A minibinder on the helical face of a MIP18 family-like protein

The surface covered by the binder is mostly helical and rich in aspartate and glutamate, with tyrosines among the acids and a loop bearing two adjacent cysteines at one edge. It belongs to a MIP18 family-like domain-containing protein from Natrialbaceae. The structures and changes in binding described here all come from computation, and none has been measured at the bench.

Target sequence: MVLEIVVGDVLEQRLRDAVETYNRYREPMARATVLERSGRRFRVEFEGPFCTTCCRDDYVDDLRYELDEHGVSADAVTIEEVERVGLETYEATMTVAEPAVSE

Starting binder, 82 residues: SEALFRRYRRIFLEYIAALRENPPRSPDAALAILDRVFGEHGVAPDPELRPLGFRVWLRNRHKPEATEAWATERVREYAAQQ

The predicted pose of the binder on its target:
């Protein structure tokens, strides 16, 4: 029972919470959907009219800040790739760095 | 238009100042401040600008030194599309 709580489960929950908040406050301009996750690496689809504006990179970057609001430091999140896959769709690959030893 | 840009830029700069003076504890509290600032300028809140208000609040929490310039550019882009 207790051992069912692992780091991956925490990240999964934080990611779900961040995406929910992201979507609540950016619809109808942008909607984020996690397509897949493997450990600390995840791929996110960003869909919406924002893709045809000069602000598109800011909408992708915003997920880092939402993660920070939900317990995953924005400085630990790296955007590895961003690819436009449709007229109103981008996909981004992101990685959460391993926690640094601060001692 | 230029007049629209200047009006909304002023509103958002005052909004940022208000966020810093009395930091809200939630996104809903931040947007209430935005609504108040719009009202002080005699302007009804624009539904399209409320998401920008949230994003400004979020960025001000994480990159406060860059938020005024960032918000000004977002407002400029919005005004150019109207």
């Amino acid at each position: 029972m207790v051992l069912e709580i692992v780091v991956g489960d925490v990240l999964e929950q934080r990611l779900r919470d961040a995406v929910e908040t992201y979507n609540r406050y950016r619809e109808p301009m942008a909607r984020a959907t996690v397509l897949e996750r493997s450990g600390r690496r995840f791929r996110v689809e960003f869909e919406g009219p924002f893709c045809t504006t000069c602000c598109r990179d800011d909408y992708v970057d915003d997920l880092r800040y939402e993660l920070d609001e939900h317990g995953v430091s924005a400085d630990a999140v790296t955007i590895e790739e961003v690819e436009r896959v449709g007229l109103e769709t981008y996909e981004a690959t992101m990685t959460v760095a391993e926690p640094a030893v601060s001692e | 238009s230029e007049a629209l840009f200047r009006r909304y830029r002023r509103i958002f700069l005052e909004y940022i100042a208000a966020l810093r003076e009395n930091p809200p504890r939630s996104p809903d509290a931040a947007l209430a401040i935005l609504d108040r600032v719009f009202g002080e300028h005699g302007v009804a809140p624009d539904p399209e600008l409320r998401p920008l208000g949230f994003r400004v609040w979020l960025r001000n929490r994480h990159k406060p030194e860059a938020t005024e310039a960032w918000a000004t550019e977002r407002v400029r882009e919005y005004a150019a599309q109207q």

At the start, P27, D28 and L31 of the binder's second helix gather around target Y25. Its third helix presents F54, R55, L58, R59, R61 and H62 to the acidic stretch from target D58 to E69, while its fourth reaches target D58 and the cysteines. Each variant is compared with the reference, the best design so far, which is initially this one.

The first variant changes H to V at position 62 and comes out behind in the prediction. The binder's histidine, on the third helix, lies against target Y65 and hydrogen-bonds to D68 and E69. Valine's side chain cannot form such bonds, a likely cause, although the variant has no reliable pose to inspect.

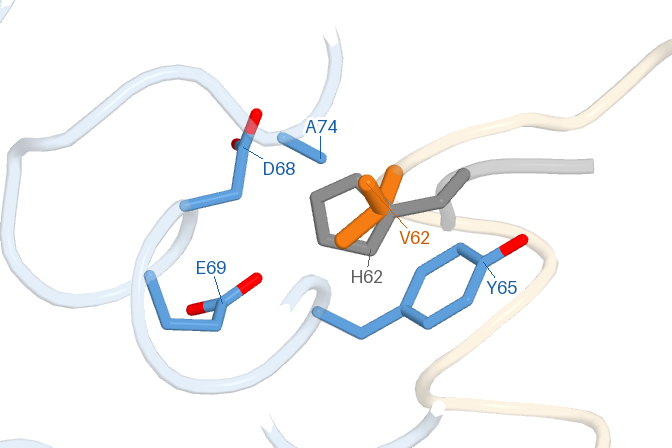
H to V at binder position 62 near target Y65, D68 and E69, with the old side chain gray, the new one orange and target residues blue. Throughout, dashed lines are the polar contacts of just the one model drawn; only those that persist from model to model count as bonds in the text.

Changing the neighbouring R to A at position 61 puts the design far behind in the prediction. The arginine rests against target E69 and forms a salt bridge with it. Alanine has neither the reach nor the charge for this, and the binder's placement becomes uncertain.

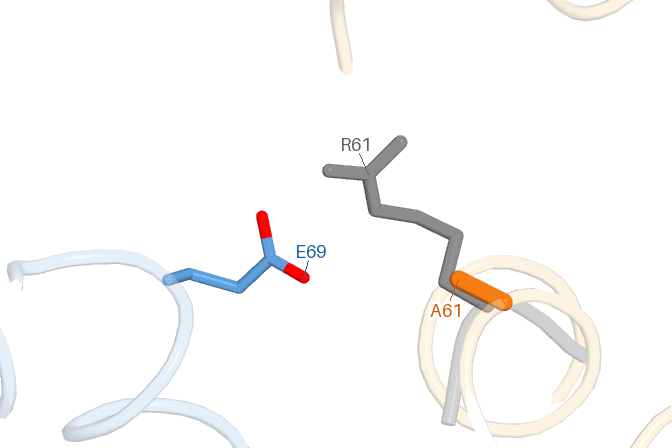
R to A at position 61 beside target E69, with the variant laid onto the earlier pose.

With R to Q at position 61, the variant also comes out behind, again without a dependable pose. Glutamine retains some length and can donate hydrogen bonds, which may explain why it costs less than alanine. Both results suggest that target E69 favors a positive partner.

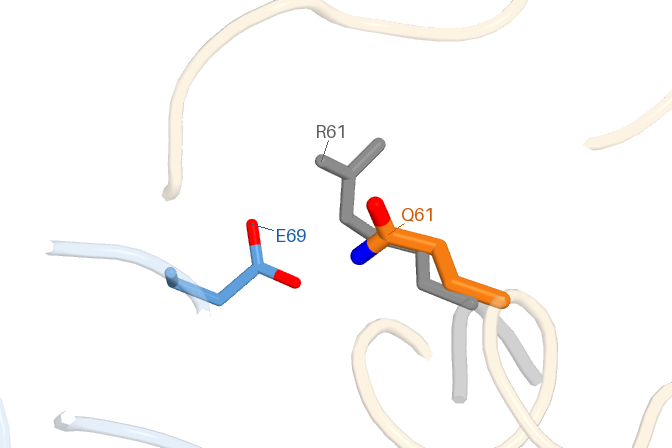
R to Q at position 61 beside target E69.

The mutation R to H at position 55, on the third helix, falls behind in the prediction. The arginine lies against target Y59 and forms a salt bridge with D62, despite being near the target's positive R26. Histidine is shorter and mostly neutral, so it probably gives up that bridge; no trustworthy pose is available to check.

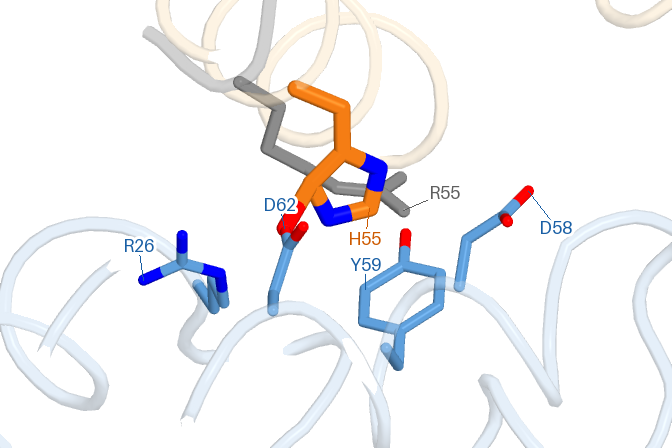
R to H at position 55 among target R26, D58, Y59 and D62.

Reversing the charge, R to D at position 55, likewise comes out behind and leaves the pose unresolved. Aspartate might complement target R26, but it would also face D58 and D62. The acids appear to matter more here than the nearby like charge.

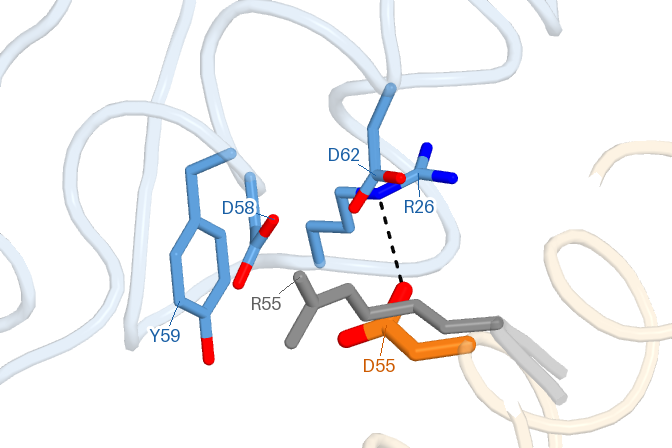
R to D at position 55 among target R26, D58, Y59 and D62.

The next variant combines R to I at position 59, R to Q at position 61 and R to H at position 74, and lands far behind in the prediction. In the reference, binder R59 forms salt bridges with target D58 and D62, R61 with E69, and fourth-helix R74 with D58. No convincing pose survives their replacement. The loss exceeds that from glutamine alone, but the other two mutations cannot be told apart.

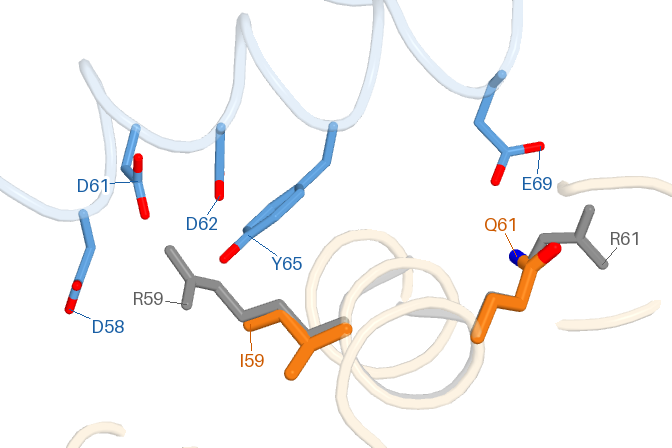
R to I at position 59 and R to Q at position 61, laid onto the earlier pose near target D58, D61, D62, Y65 and E69.

On the fourth helix, E to L at position 77 comes out ahead in the prediction. Glutamate touches target C54, whereas leucine touches both C54 and C55. An uncharged side chain plausibly suits these rather nonpolar residues and removes a negative charge from the vicinity of an acidic surface. Although binder R59 loses its bridge to target D58, this variant becomes the reference.

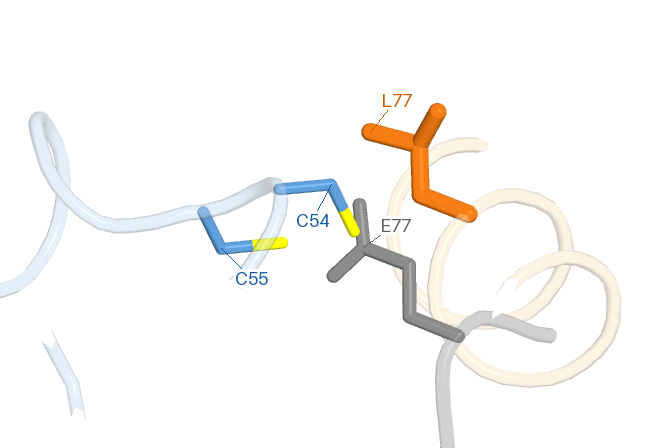
E to L at position 77 beside target C54 and C55.

Together, P to D at position 47, E to I at position 48 and R to Y at position 61 come out far behind. In the reference, binder P47 grazes target M29, E48 lies against M29 and T53, and R61 pairs with E69. The variant cannot be placed with confidence. Losing the arginine fits the earlier results, but the other mutations may contribute.

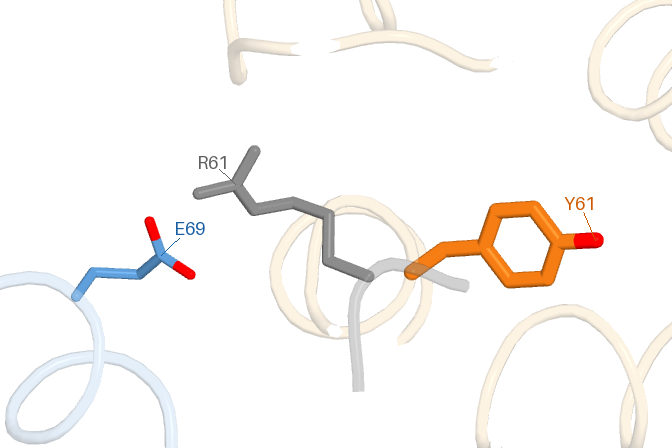
R to Y at position 61 beside target E69, with the variant laid onto the earlier pose.

The prediction puts F to Y at position 54 ahead. Phenylalanine, on the third helix, sits against target Y25 and R26. Tyrosine keeps those contacts and also meets E66, with which it forms a hydrogen bond. The added hydroxyl seems to find a polar partner without disturbing the ring's fit, and Y54 is carried forward.

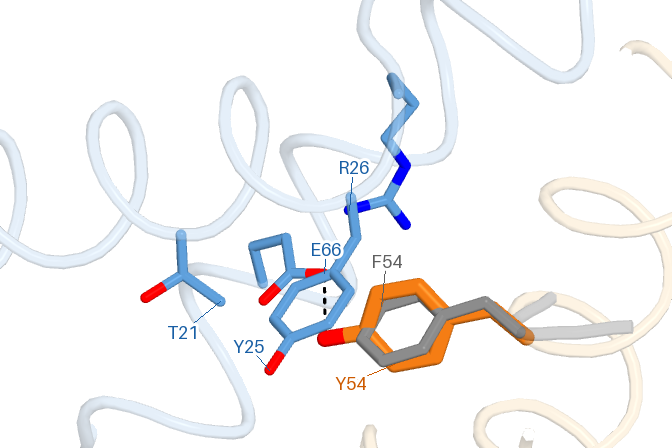
F to Y at position 54 among target T21, Y25, R26 and E66.

Replacing E with M at position 48, early in the third helix, leaves the design behind in the prediction. Glutamate touches target T53, but methionine finds no lasting partner. Binder D28 and L31 also lose contact with target Y25, so the cost may come from a shift of the binder as a whole.

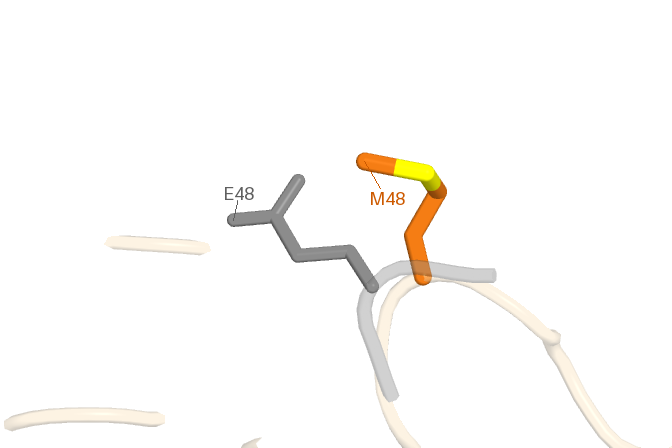
E to M at position 48, with the old binder laid onto the new pose and no target residue close enough to draw.

With L to M at position 77, the prediction is about level. Both side chains rest against target C54 in this comparison, suggesting that the site does not distinguish a branched hydrophobic chain from a flexible one. Leucine stays.

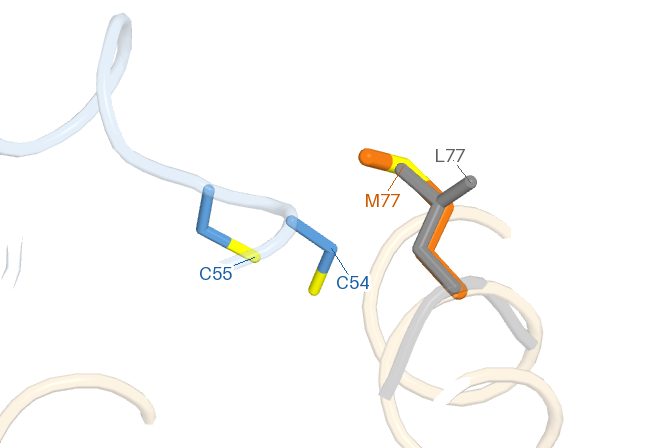
L to M at position 77 beside target C54 and C55.

The variant with P to A at position 51 comes out ahead. Proline lies against target Y59, while alanine only brushes Y25, M29 and Y59. Elsewhere, binder R55 gains a salt bridge to target D58 and contact with Y59, and binder K63 hydrogen-bonds to target Y65. Removing a rigid ring from the third helix may let these neighbours settle better. This is the new reference.

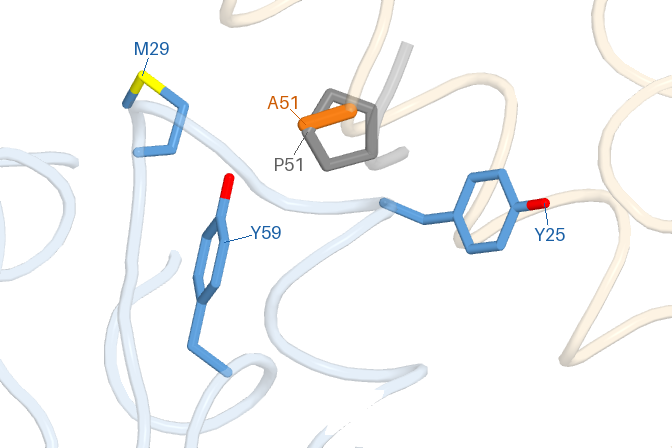
P to A at position 51 near target Y25, M29 and Y59.

Changing L to H at position 77 makes little difference to the prediction. Histidine keeps the contact with target C54 and adds C55. Binder W70 gains a hydrogen bond to target D58 as R55 loses its bridge to that residue. The site evidently tolerates a polar, mostly neutral ring, and the reference is unchanged.

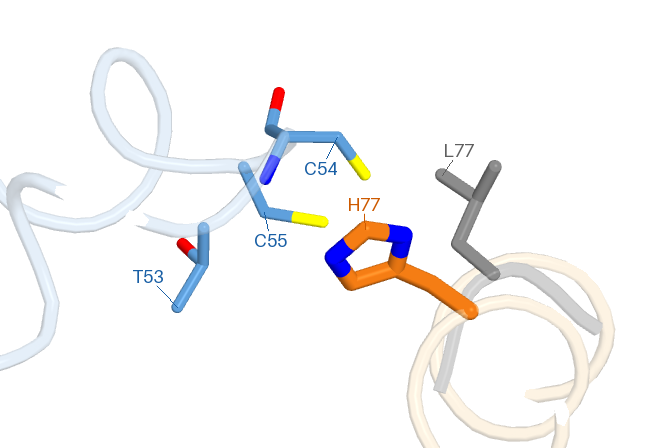
L to H at position 77 near target T53, C54 and C55.

L to N at position 58 comes out far behind in the prediction. From the middle of the third helix, leucine nestles against target Y65, E66 and E69; asparagine makes only glancing contact with them. Even beside two acids, a hydrophobic side chain seems preferable, probably because it covers the tyrosine ring and the glutamates' carbon atoms.

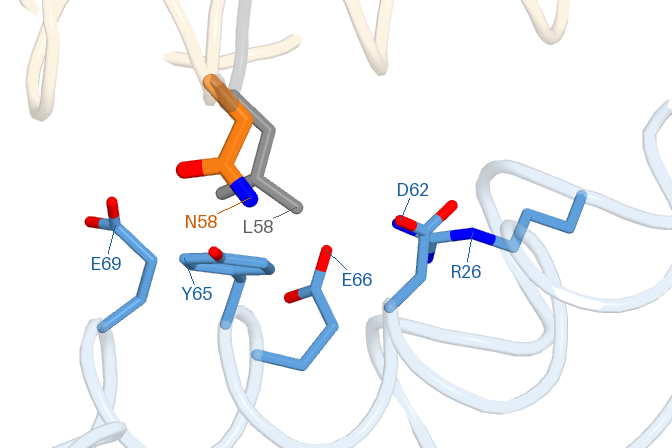
L to N at position 58 among target R26, D62, Y65, E66 and E69.

A variant with E to D at position 48, R to E at position 59 and Y to F at position 78 comes out behind. Aspartate keeps the contact with target M29 and adds a hydrogen bond to Y59, while phenylalanine skims C54, which tyrosine did not steadily reach. Binder R59 had bridged target D61 and D62 and leaned on Y65, and glutamate retains none of this. Charge reversal is the likeliest cause, though it is not isolated.

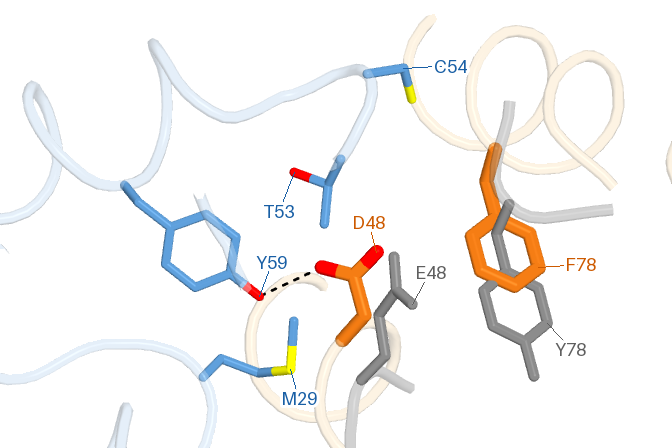
E to D at position 48 and Y to F at position 78 near target M29, T53, C54 and Y59.

Combining D to E at position 28, K to A at position 63 and Y to N at position 78 puts the design far behind. Glutamate preserves the hydrogen bond to target Y25 but not the close packing. Alanine, in a binder loop, loses the lysine's hydrogen bond to target Y65. Position 78 has no steady target contact before or after, so any effect there may be on the binder's fold. No single mutation can be blamed.

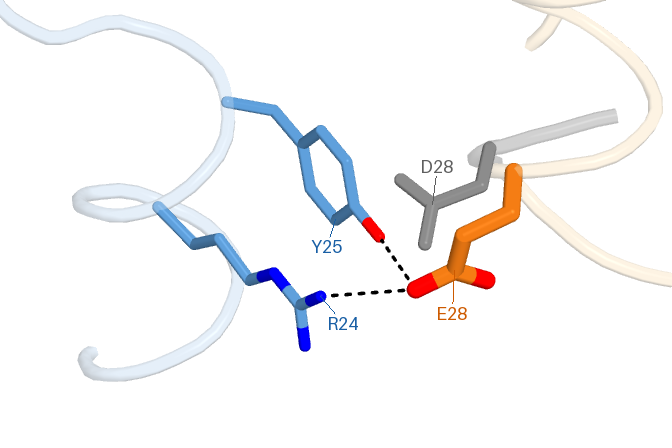
D to E at position 28 beside target R24 and Y25.

P to L at position 45, N to L at position 60 and L to H at position 77 together come out ahead in the prediction. Neither position 45, in a loop, nor position 60, on the third helix, holds a target contact before or after, and histidine touches target C54 as leucine did. The contacts do not explain the gain. Since histidine alone was about level, the new leucines may help through the binder's own structure, separately or in combination. All three mutations are kept.

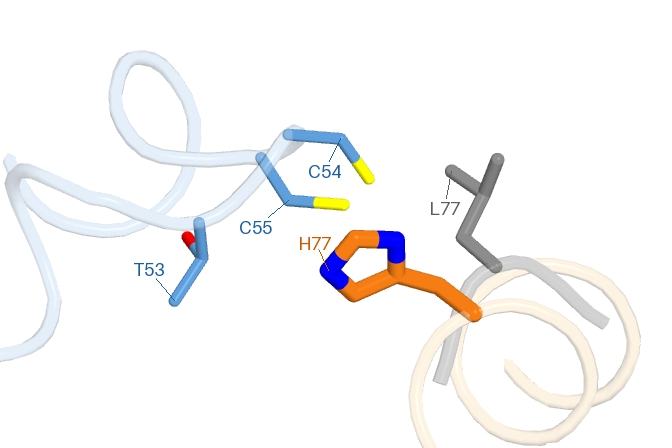
L to H at position 77 near target T53, C54 and C55.

This last reference is the best design overall, far ahead of the start in the prediction and with a confidently modelled interface. It carries L45, A51, Y54, L60 and H77.

Final sequence: SEALFRRYRRIFLEYIAALRENPPRSPDAALAILDRVFGEHGVALDPELRALGYRVWLRLRHKPEATEAWATERVRHYAAQQ

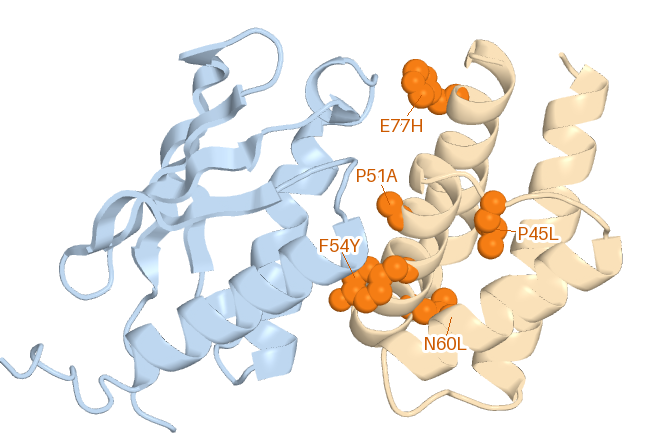
The whole final complex, with the target pale blue, the binder pale orange and the side chains that differ from the start as orange spheres.

On this target, the predictions favor long, positive side chains facing the acids: binder R61 for target E69, R55 for D62 and, with less direct evidence, R59 and R74 around D58 and D62. Among these charges they favor hydrophobic L58 against target Y65, H62 hydrogen-bonding to E69, and Y54 meeting Y25 and R26 while its hydroxyl reaches E66. Binder P27, D28 and L31 around target Y25, and W70 at D58, complete the modelled interface, though none is varied alone.

At the edges, the predictions prefer alanine to proline at binder position 51 and accept leucine, methionine or histidine at position 77, where glutamate does less well. They disfavor shortening, neutralizing or reversing the interface arginines, and placing asparagine at position 58, valine at position 62 or methionine at position 48.